# Side-chain variants of a nanobody modelled against ribosome-binding factor A

The target is ribosome-binding factor A from Bacteroidota.

Target sequence: MDSKRQSQIGELIKRNFASVLMEQGSYIYGAAMVTVTYVKVSPDLAQAKIYLSIYNADDTDAVLQKIINHTHVLKQALVPKIKSQIRRIPQIFFFYDETVDEMYRVDTLFKNIKEMYPPSVQEEE

Starting nanobody, numbered sequentially rather than by an antibody scheme: QLQLVESGGGLVQAGGSMRLSCAASRNFLSYVVGWHRQAPGKQRELVAKIVVIFAEYADSVKGRFTISRDNTKNTVYLQMNSLKVEDTAVYYCAARSQSRKPPYWGQGTQVTVSS

Computed backbone of the complex, before any changes:
């Protein structure tokens, strides 16, 4: 369960990072559509996991890879938008949002999990 | 196409240490990379996984094994300390896209822990 402060910082980053992607995204990943679906902030407020939906891309892995490779540039664009509202800028990490895909694909994947993964089940990240 | 090659396995005495390597044919930073193991007559089990810098471990290896990565070499490592006879298995590297795609598997490397 996120604290009130974790949720506030998460929403702040979500809104402002969406603007960063609108301004600079095409220079990184071209015509693909990338949106921020949610942001999870660690309890110590030092880390922020930014979950992305990637659409209109032939290779979503390549798009995510490009975004991860540009973390420093993207963070530098984010900082001026949020620095007046938070004391410390968290370290930023990017992930694909599997929850949209999970509405259909997770059930199918779990039906085959014995072949792909050991019997001990681990939660998705 | 992503190809994975495991190395570093062999024979080690109980209490010893060993490091496994999983080298990828291309950058796989966006992938969930896992080490799995399969002992004779048992089902394959997840031992450790890493995505970006975030690692998770099976309870049986917590505190003894460490998964890490070197992005400049496209390689993920499994450092295994305080090895037990029960750790004897073929260890497999797997890499899965964060989207819903089947994982890529390596061929495996044998780890044998003698008492």
């Amino acid at each position: 369960m996120d604290s009130k402060r974790q949720s506030q910082i998460g929403e702040l980053i979500k809104r402002n990072f969406a603007s960063v992607l609108m301004e600079q995204g095409s220079y990184i990943y071209g015509a693909a559509m990338v949106t921020v679906t949610y942001v999870k902030v660690s309890p110590d407020l030092a880390q922020a996991k930014i979950y992305l939906s990637i659409y209109n891309a032939d290779d979503t892995d390549a798009v995510l890879q490009k975004i991860i490779n540009h973390t420093h540039v993207l963070k530098q664009a984010l900082v001026p938008k949020i620095k007046s509202q938070i004391r410390r800028i968290p370290q930023i990490f990017f992930f694909y949002d599997e929850t949209v895909d999970e509405m259909y694909r997770v059930d199918t994947l779990f039906k085959n999990i014995k072949e792909m993964y050991p019997p001990s089940v681990q939660e998705e990240e | 196409q992503l190809q994975l090659v495991e190395s570093g396995g062999g024979l080690v005495q109980a209490g010893g240490s060993m490091r496994l390597s999983c080298a990828a044919s291309r950058n796989f930073l966006s992938y969930v990379v896992g080490w799995h193991r399969q002992a004779p007559g048992k089902q394959r089990e997840l031992v450790a996984k890493i995505v970006v810098i975030f690692a998770e471990y099976a309870d049986s290896v917590k505190g003894r094994f460490t998964i890490s990565r070197d992005n400049t070499k496209n390689t993920v490592y499994l450092q295994m300390n305080s090895l037990k006879v029960e750790d004897t298995a073929v260890y497999y590297c797997a890499a899965r896209s964060q989207s819903r795609k089947p994982p890529y598997w390596g061929q495996g490397t044998q780890v044998t822990v003698s008492s």

All structures and outcomes described here are computational predictions, and none has been checked by experiment.

## 1. S30R

The mutation S30R, in the nanobody's CDR1, makes predicted binding far weaker. The serine lies against target L64, and its backbone hydrogen-bonds to target Q65. With arginine, no reliable complex is predicted, perhaps because so long a side chain cannot fit against this helix. The starting design remains the template on which further mutations are made.

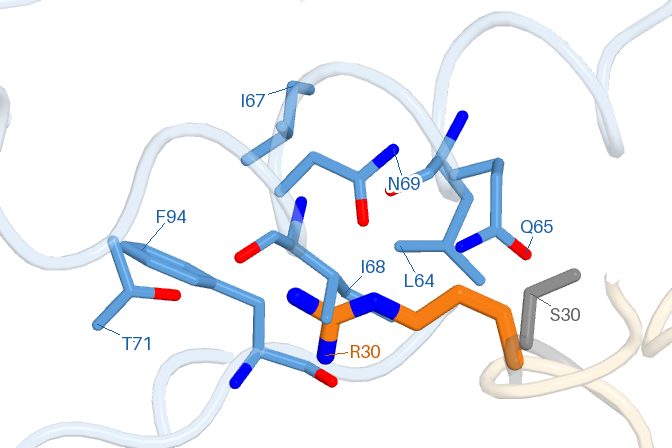
S30R overlaid on the template's pose near target L64, Q65 and I68, with the old side chain gray, the new one orange and target residues blue. Dashes in these pictures mark polar contacts in a single prediction; the description keeps to bonds found in a majority of the models.

## 2. L29I

With L29I, also in CDR1, predicted affinity rises. Leucine touches target I68, whereas isoleucine rests on both Q65 and I68. The nanobody shifts, and its N27 and S30 lose their hydrogen bonds to Q65, so a closer fit of the β-branched side chain may outweigh those polar contacts. This variant becomes the template.

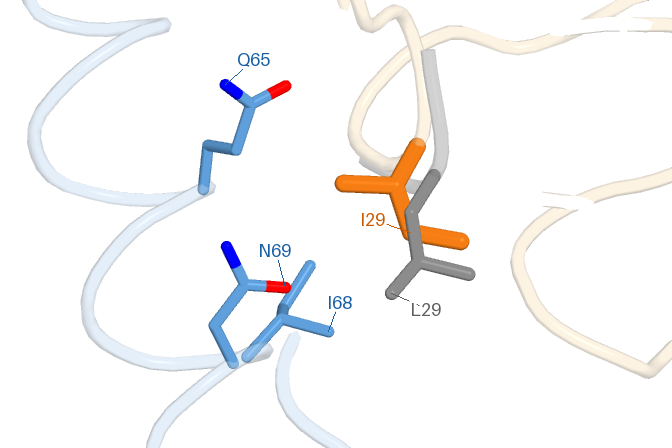
L29I beside target Q65, I68 and N69.

## 3. V52L, S99H and R100K

Combining V52L in CDR2 with S99H and R100K in CDR3 gives a predicted gain. Where valine only grazes the target strand from F93 to F95, leucine settles against I68, F93 and F95. H99 keeps the serine's contact with target Y96, reaches T60 and hydrogen-bonds to D101. K100 exchanges a marginal contact with target D101 for packing against E98 and the like-charged R105.

The pose also adjusts, bringing binder Q98 onto target F95. Fuller packing is a plausible cause, though this variant cannot show which mutation matters. All three are carried forward.

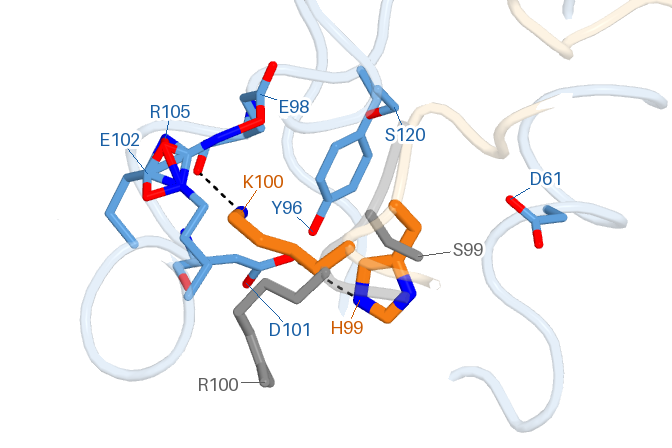
S99H and R100K among target Y96, E98, D101 and R105.

## 4. E56K, R96Y and H99A

Computed binding goes down sharply when E56K in CDR2 accompanies R96Y and H99A in CDR3. In the template, E56 lies near the like-charged target E125, R96 has no stable partner, and H99 engages target T60, Y96 and D101. Alanine would probably forfeit the histidine's contacts, but the variant cannot be placed with confidence and the mutations' effects cannot be separated. None is kept.

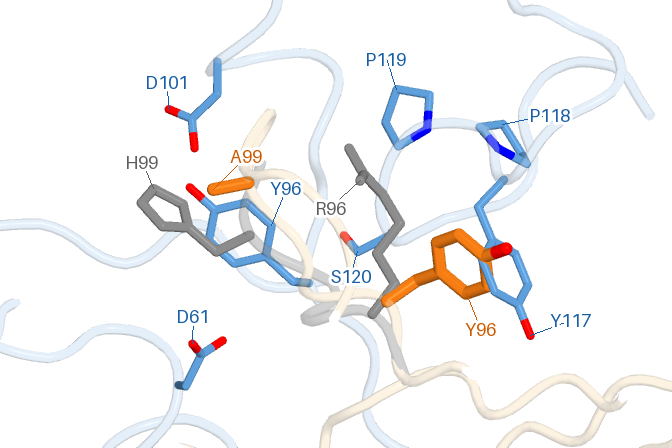
R96Y and H99A superimposed on the template's pose, with target D61, Y96 and D101.

## 5. S97D

S97D in CDR3 brings a large predicted loss. The serine hydrogen-bonds to target D61, and the aspartate variant finds no dependable pose. Repulsion is the likely explanation, since a carboxylate would now face another carboxylate. The template keeps S97.

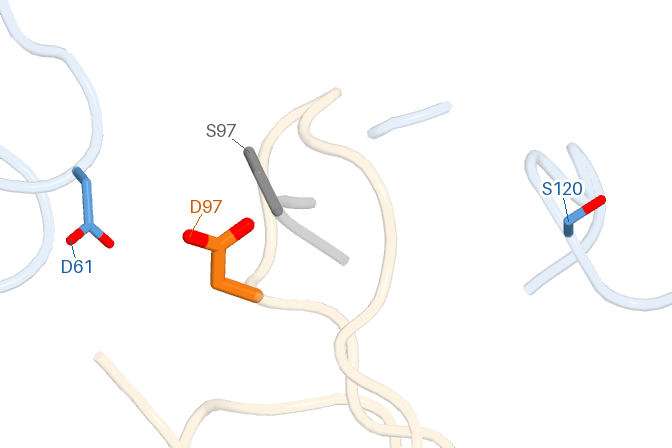
S97D with target D61 and S120.

## 6. Y31A

Predicted affinity is far lower with Y31A in CDR1. The tyrosine only brushes target D61, yet without its ring the complex is no longer reliably modelled. So light a contact does not explain the result, although the ring might help to shape the binding loops. Y31 is retained.

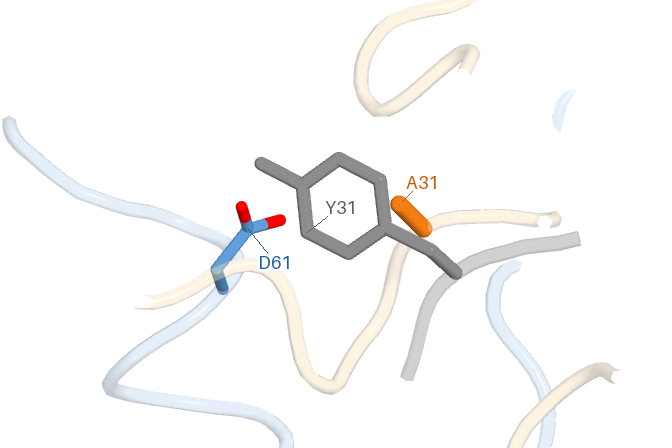
Y31A next to target D61.

## 7. H99Y

The CDR3 mutation H99Y leaves predicted binding about the same. In a shifted pose, tyrosine lies against target T60 and Y96 as histidine does, but lacks the hydrogen bond to D101. That bond appears to be dispensable. The template is unchanged.

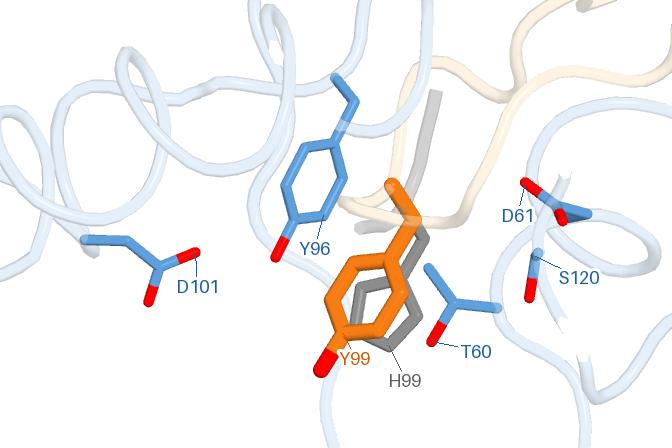
H99Y near target T60, Y96 and D101.

## 8. H99S

Restoring the starting residue through H99S also has little effect on predicted affinity. Serine keeps contact with target Y96 and gives up T60 and D101, while a change of pose lets the backbone of binder I29 hydrogen-bond to target Q65. Position 99 thus seems tolerant of size, and S99H is unlikely to account for the gain in variant 3 by itself. Histidine stays.

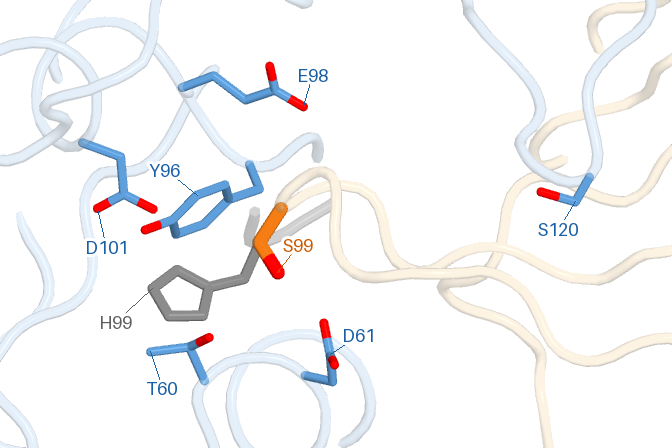
H99S with target T60, Y96 and D101.

## 9. L52H

Computed binding goes up with L52H in CDR2. Histidine preserves the leucine's packing against target I68, F93 and F95 and adds a hydrogen bond to the backbone of F94. A flat ring with polar nitrogens may suit a site where aromatic side chains flank accessible backbone. The pose moves too, however, so the new bond need not be the cause. H52 enters the template.

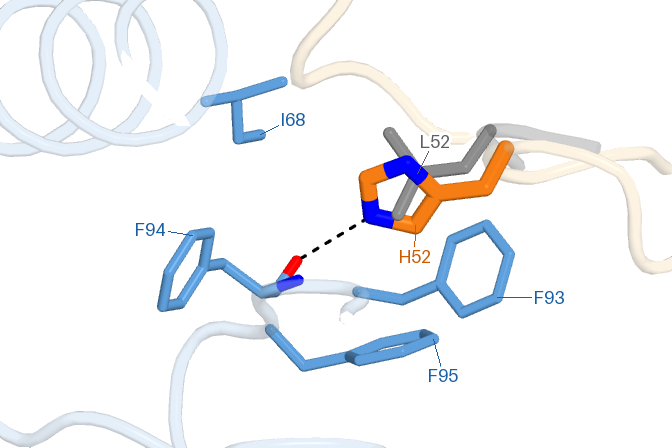
L52H against target I68, F93, F94 and F95.

## 10. K100R

Predicted affinity holds steady under K100R, a return to the starting residue in CDR3. Lysine in this template merely skims target D101 and Y104. Arginine, in an altered pose, lies against D101 and R105, with its positive charge close to that of R105. Added contact and repulsion may cancel, or the position may simply contribute little. The template retains K100.

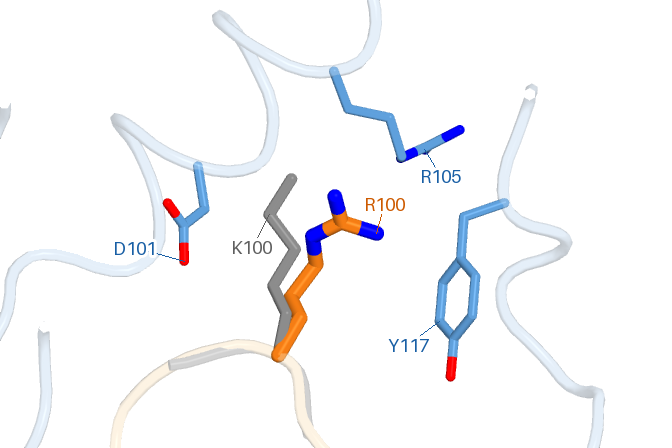
K100R near target D101, R105 and Y117, with the template overlaid on the variant's pose.

## 11. S97R

S97R in CDR3 produces no appreciable change in computed binding. The nanobody moves, and the serine's hydrogen bond to target D61 gives way to packing against the same residue. Since a much larger side chain is accepted here, the loss with S97D probably reflects charge more than crowding. Serine remains in place.

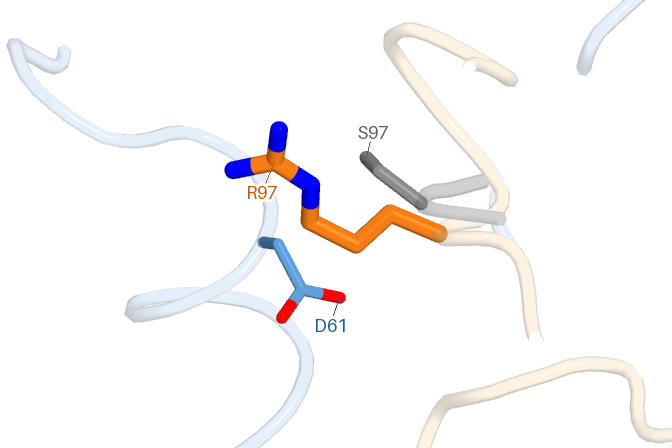
S97R beside target D61.

## 12. Q98N

Predicted affinity falls steeply with Q98N in CDR3. Glutamine rests against target L64 and F95 and hydrogen-bonds to the backbone of Y96, whereas asparagine only packs against Y96. As the pose changes, the neighbouring binder H99 leaves target T60 and Y96 for E98. Asparagine offers the same amide on a chain one methylene shorter, which suggests that reaching the target backbone is what matters. The mutation is discarded.

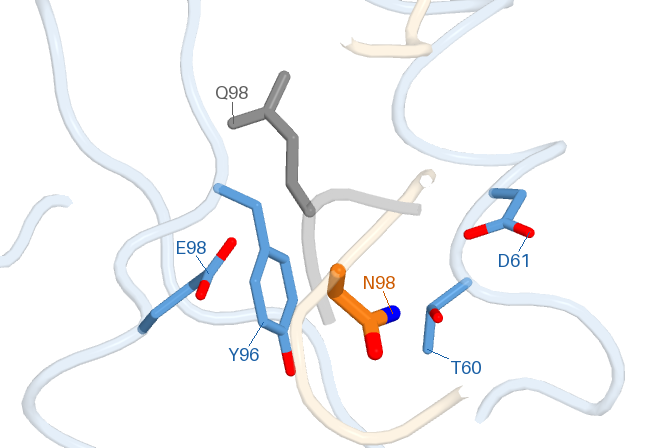
Q98N with target T60, Y96 and E98, the template superimposed on the variant's pose.

## 13. P102E

The nanobody's CDR3 mutation P102E makes predicted binding stronger. Neither proline nor glutamate touches the target consistently, so direct contacts do not explain the gain. In the shifted pose, binder H99 gains a hydrogen bond to target D61, and binder S30 loses its packing against target Q65. Replacing a rigid proline may let the loop settle differently, though the added charge could also contribute. This variant is the new template.

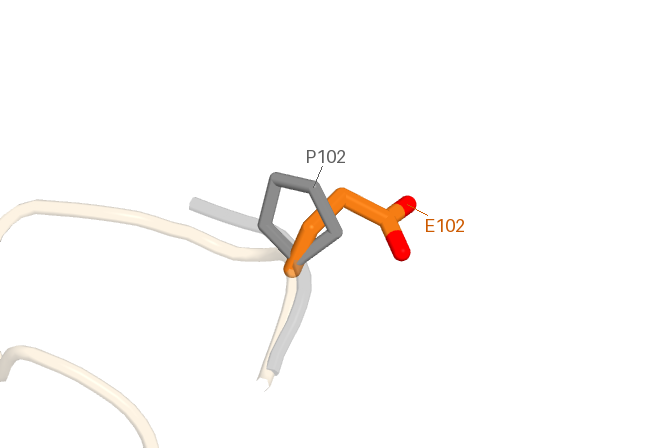
P102E with the template overlaid on the variant's pose and no target residue near enough to be drawn.

## 14. F54Q

With F54Q in CDR2, predicted affinity is much lower. Phenylalanine spans target Q47, K49, F93 and F95 on the β-sheet. Glutamine makes only a hydrogen bond to Q47, and the nanobody shifts. A polar contact appears to be a poor substitute for an aromatic ring covering this largely hydrophobic patch. F54 is kept.

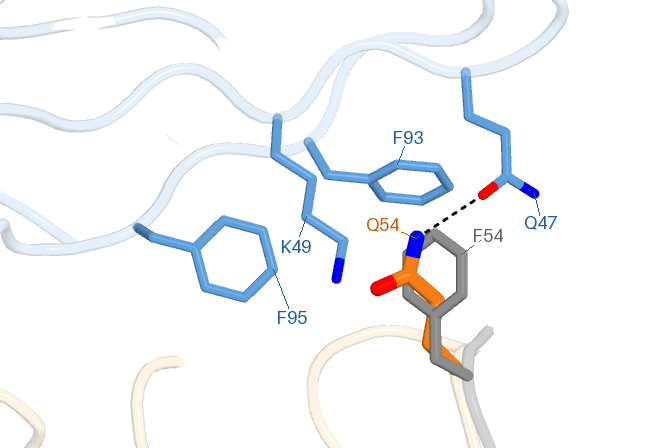
F54Q facing target Q47, K49, F93 and F95.

## 15. H52I

Computed binding is essentially unchanged by H52I in CDR2. Isoleucine keeps contact with target F95 but loses I68, F93 and the hydrogen bond to F94, and binder Q98 also parts from F95. The contacts do not explain why this costs so little, but the result argues that the histidine's hydrogen bond is not required. The template keeps H52.

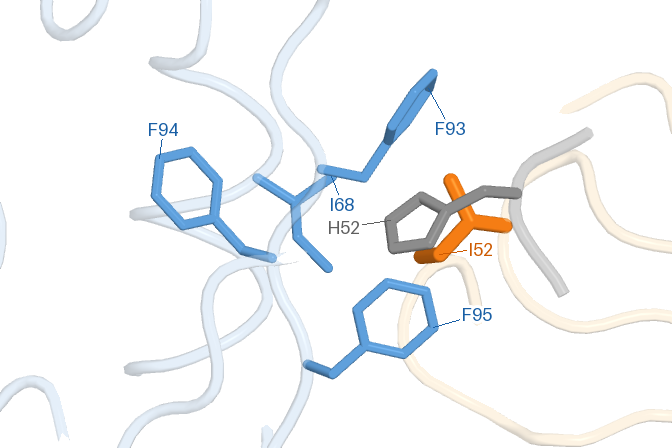
H52I near target I68, F93, F94 and F95.

## 16. S30G, Y31R and S97R

Together, S30G and Y31R in CDR1 and S97R in CDR3 give a predicted loss. Both arginines form salt bridges with target D61, replacing the hydrogen bonds of tyrosine and serine. Glycine loses the serine's contact with target L64 and scarcely reaches Q65 and I68.

In the new pose, binder N27 and I29 no longer pack against that helix, although the I29 backbone gains a hydrogen bond to Q65. The salt bridges may fail to repay the looser fit of CDR1. S97R alone is neutral on an earlier template, which points tentatively to the CDR1 pair. The template stands.

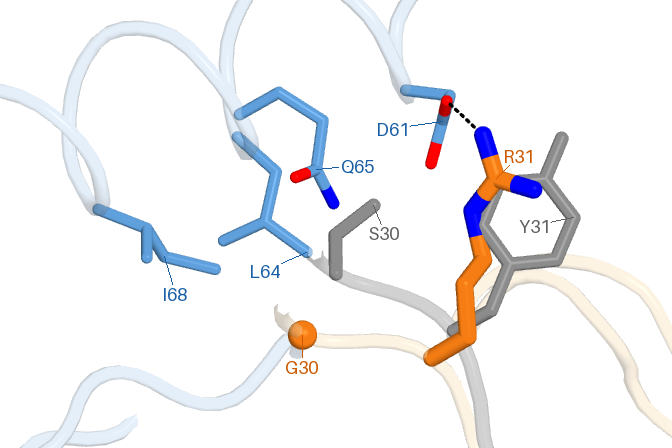
S30G and Y31R along target D61, L64, Q65 and I68.

## 17. Y31F, V32P and R96E

Predicted binding is weaker when Y31F and V32P in CDR1 join R96E in CDR3. Phenylalanine still touches target D61 but has no hydroxyl to hydrogen-bond with it, and position 32 makes no lasting contact as either residue. At position 96, a salt bridge with target E98 becomes a pairing of like charges.

The pose shifts, and binder Q98 loses its hold on target F95 and the Y96 backbone, while new hydrogen bonds form to target D58 and D61. Any of the mutations could contribute to the loss, and none is carried forward.

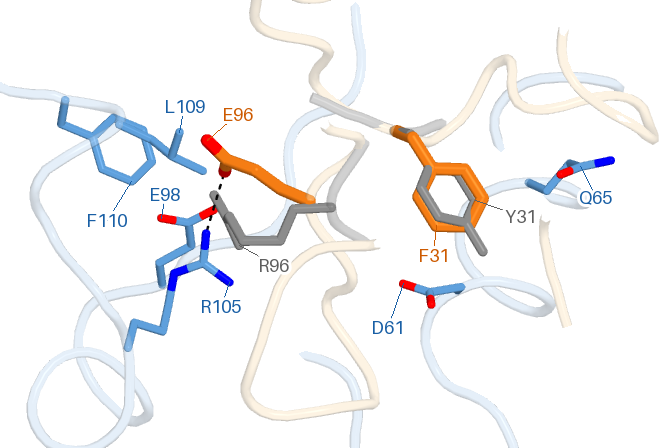
Y31F and R96E near target D61, Q65, E98 and R105, with the template laid over the variant's pose.

## 18. N27L, S97R and Q98V

N27L in CDR1, with S97R and Q98V in CDR3, sends computed binding down steeply. In the template, N27 hydrogen-bonds to target Q65, S97 to D61 and Q98 to the backbone of Y96. The variant has no trustworthy pose, and neither leucine nor valine has a side chain able to make such bonds. The result for Q98N makes Q98V a likely contributor, though it is not isolated here. The template is unchanged.

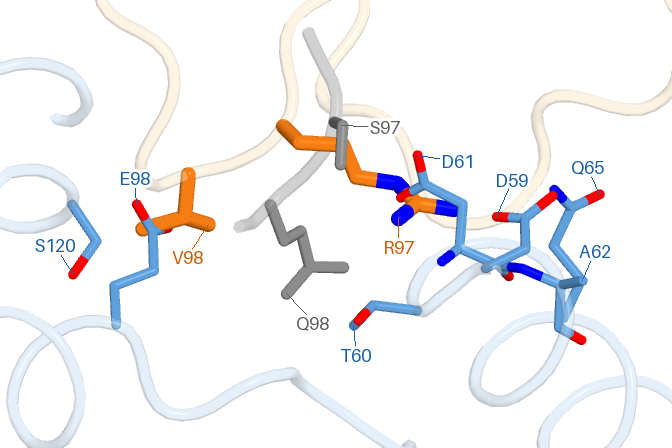
S97R and Q98V overlaid on the template's pose, near target T60, D61, Q65 and E98.

## The final design and what the target favours

The best design is variant 13, which differs from the start by L29I, V52H, S99H, R100K and P102E. Its predicted affinity is far higher than that of the starting nanobody, and its interface is modelled with confidence.

Final sequence: QLQLVESGGGLVQAGGSMRLSCAASRNFISYVVGWHRQAPGKQRELVAKIVHIFAEYADSVKGRFTISRDNTKNTVYLQMNSLKVEDTAVYYCAARSQHKKEPYWGQGTQVTVSS

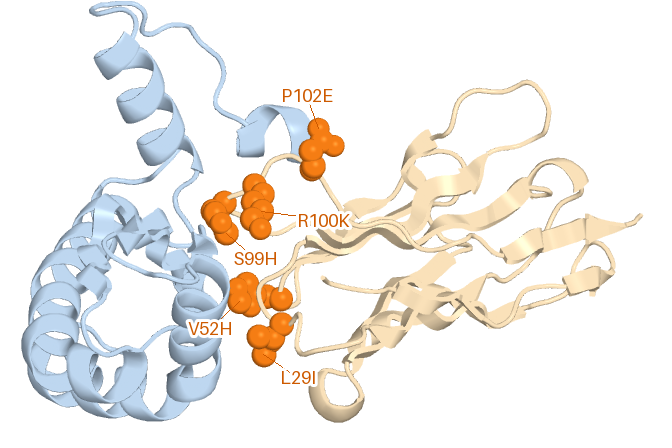
The final complex, with the target pale blue, the nanobody pale orange and side chains that differ from the start as orange spheres.

The predictions favour a binder that covers target F93 and F95 with CDR2. An aromatic F54 appears central, supported by V51 and I53, while position 52 is served about equally by histidine and isoleucine. Along the target helix from D61 to I68, they favour a CDR1 with isoleucine at 29, a small serine at 30 and tyrosine at 31.

In CDR3, the clearest preference is for glutamine at 98, long enough to reach the backbone of target Y96. The acidic target residues D61 and E98 are matched by serine or arginine at binder position 97 and, less certainly, arginine at 96. Position 99 accepts histidine, tyrosine or serine, and 100 accepts lysine or arginine. Glutamate is preferred to proline at 102 despite making no steady contact.

The changes to avoid, each a large predicted loss on its own, are arginine at 30, alanine at 31, glutamine in place of the ring at 54, aspartate at 97 opposite target D61, and a shorter amide at 98.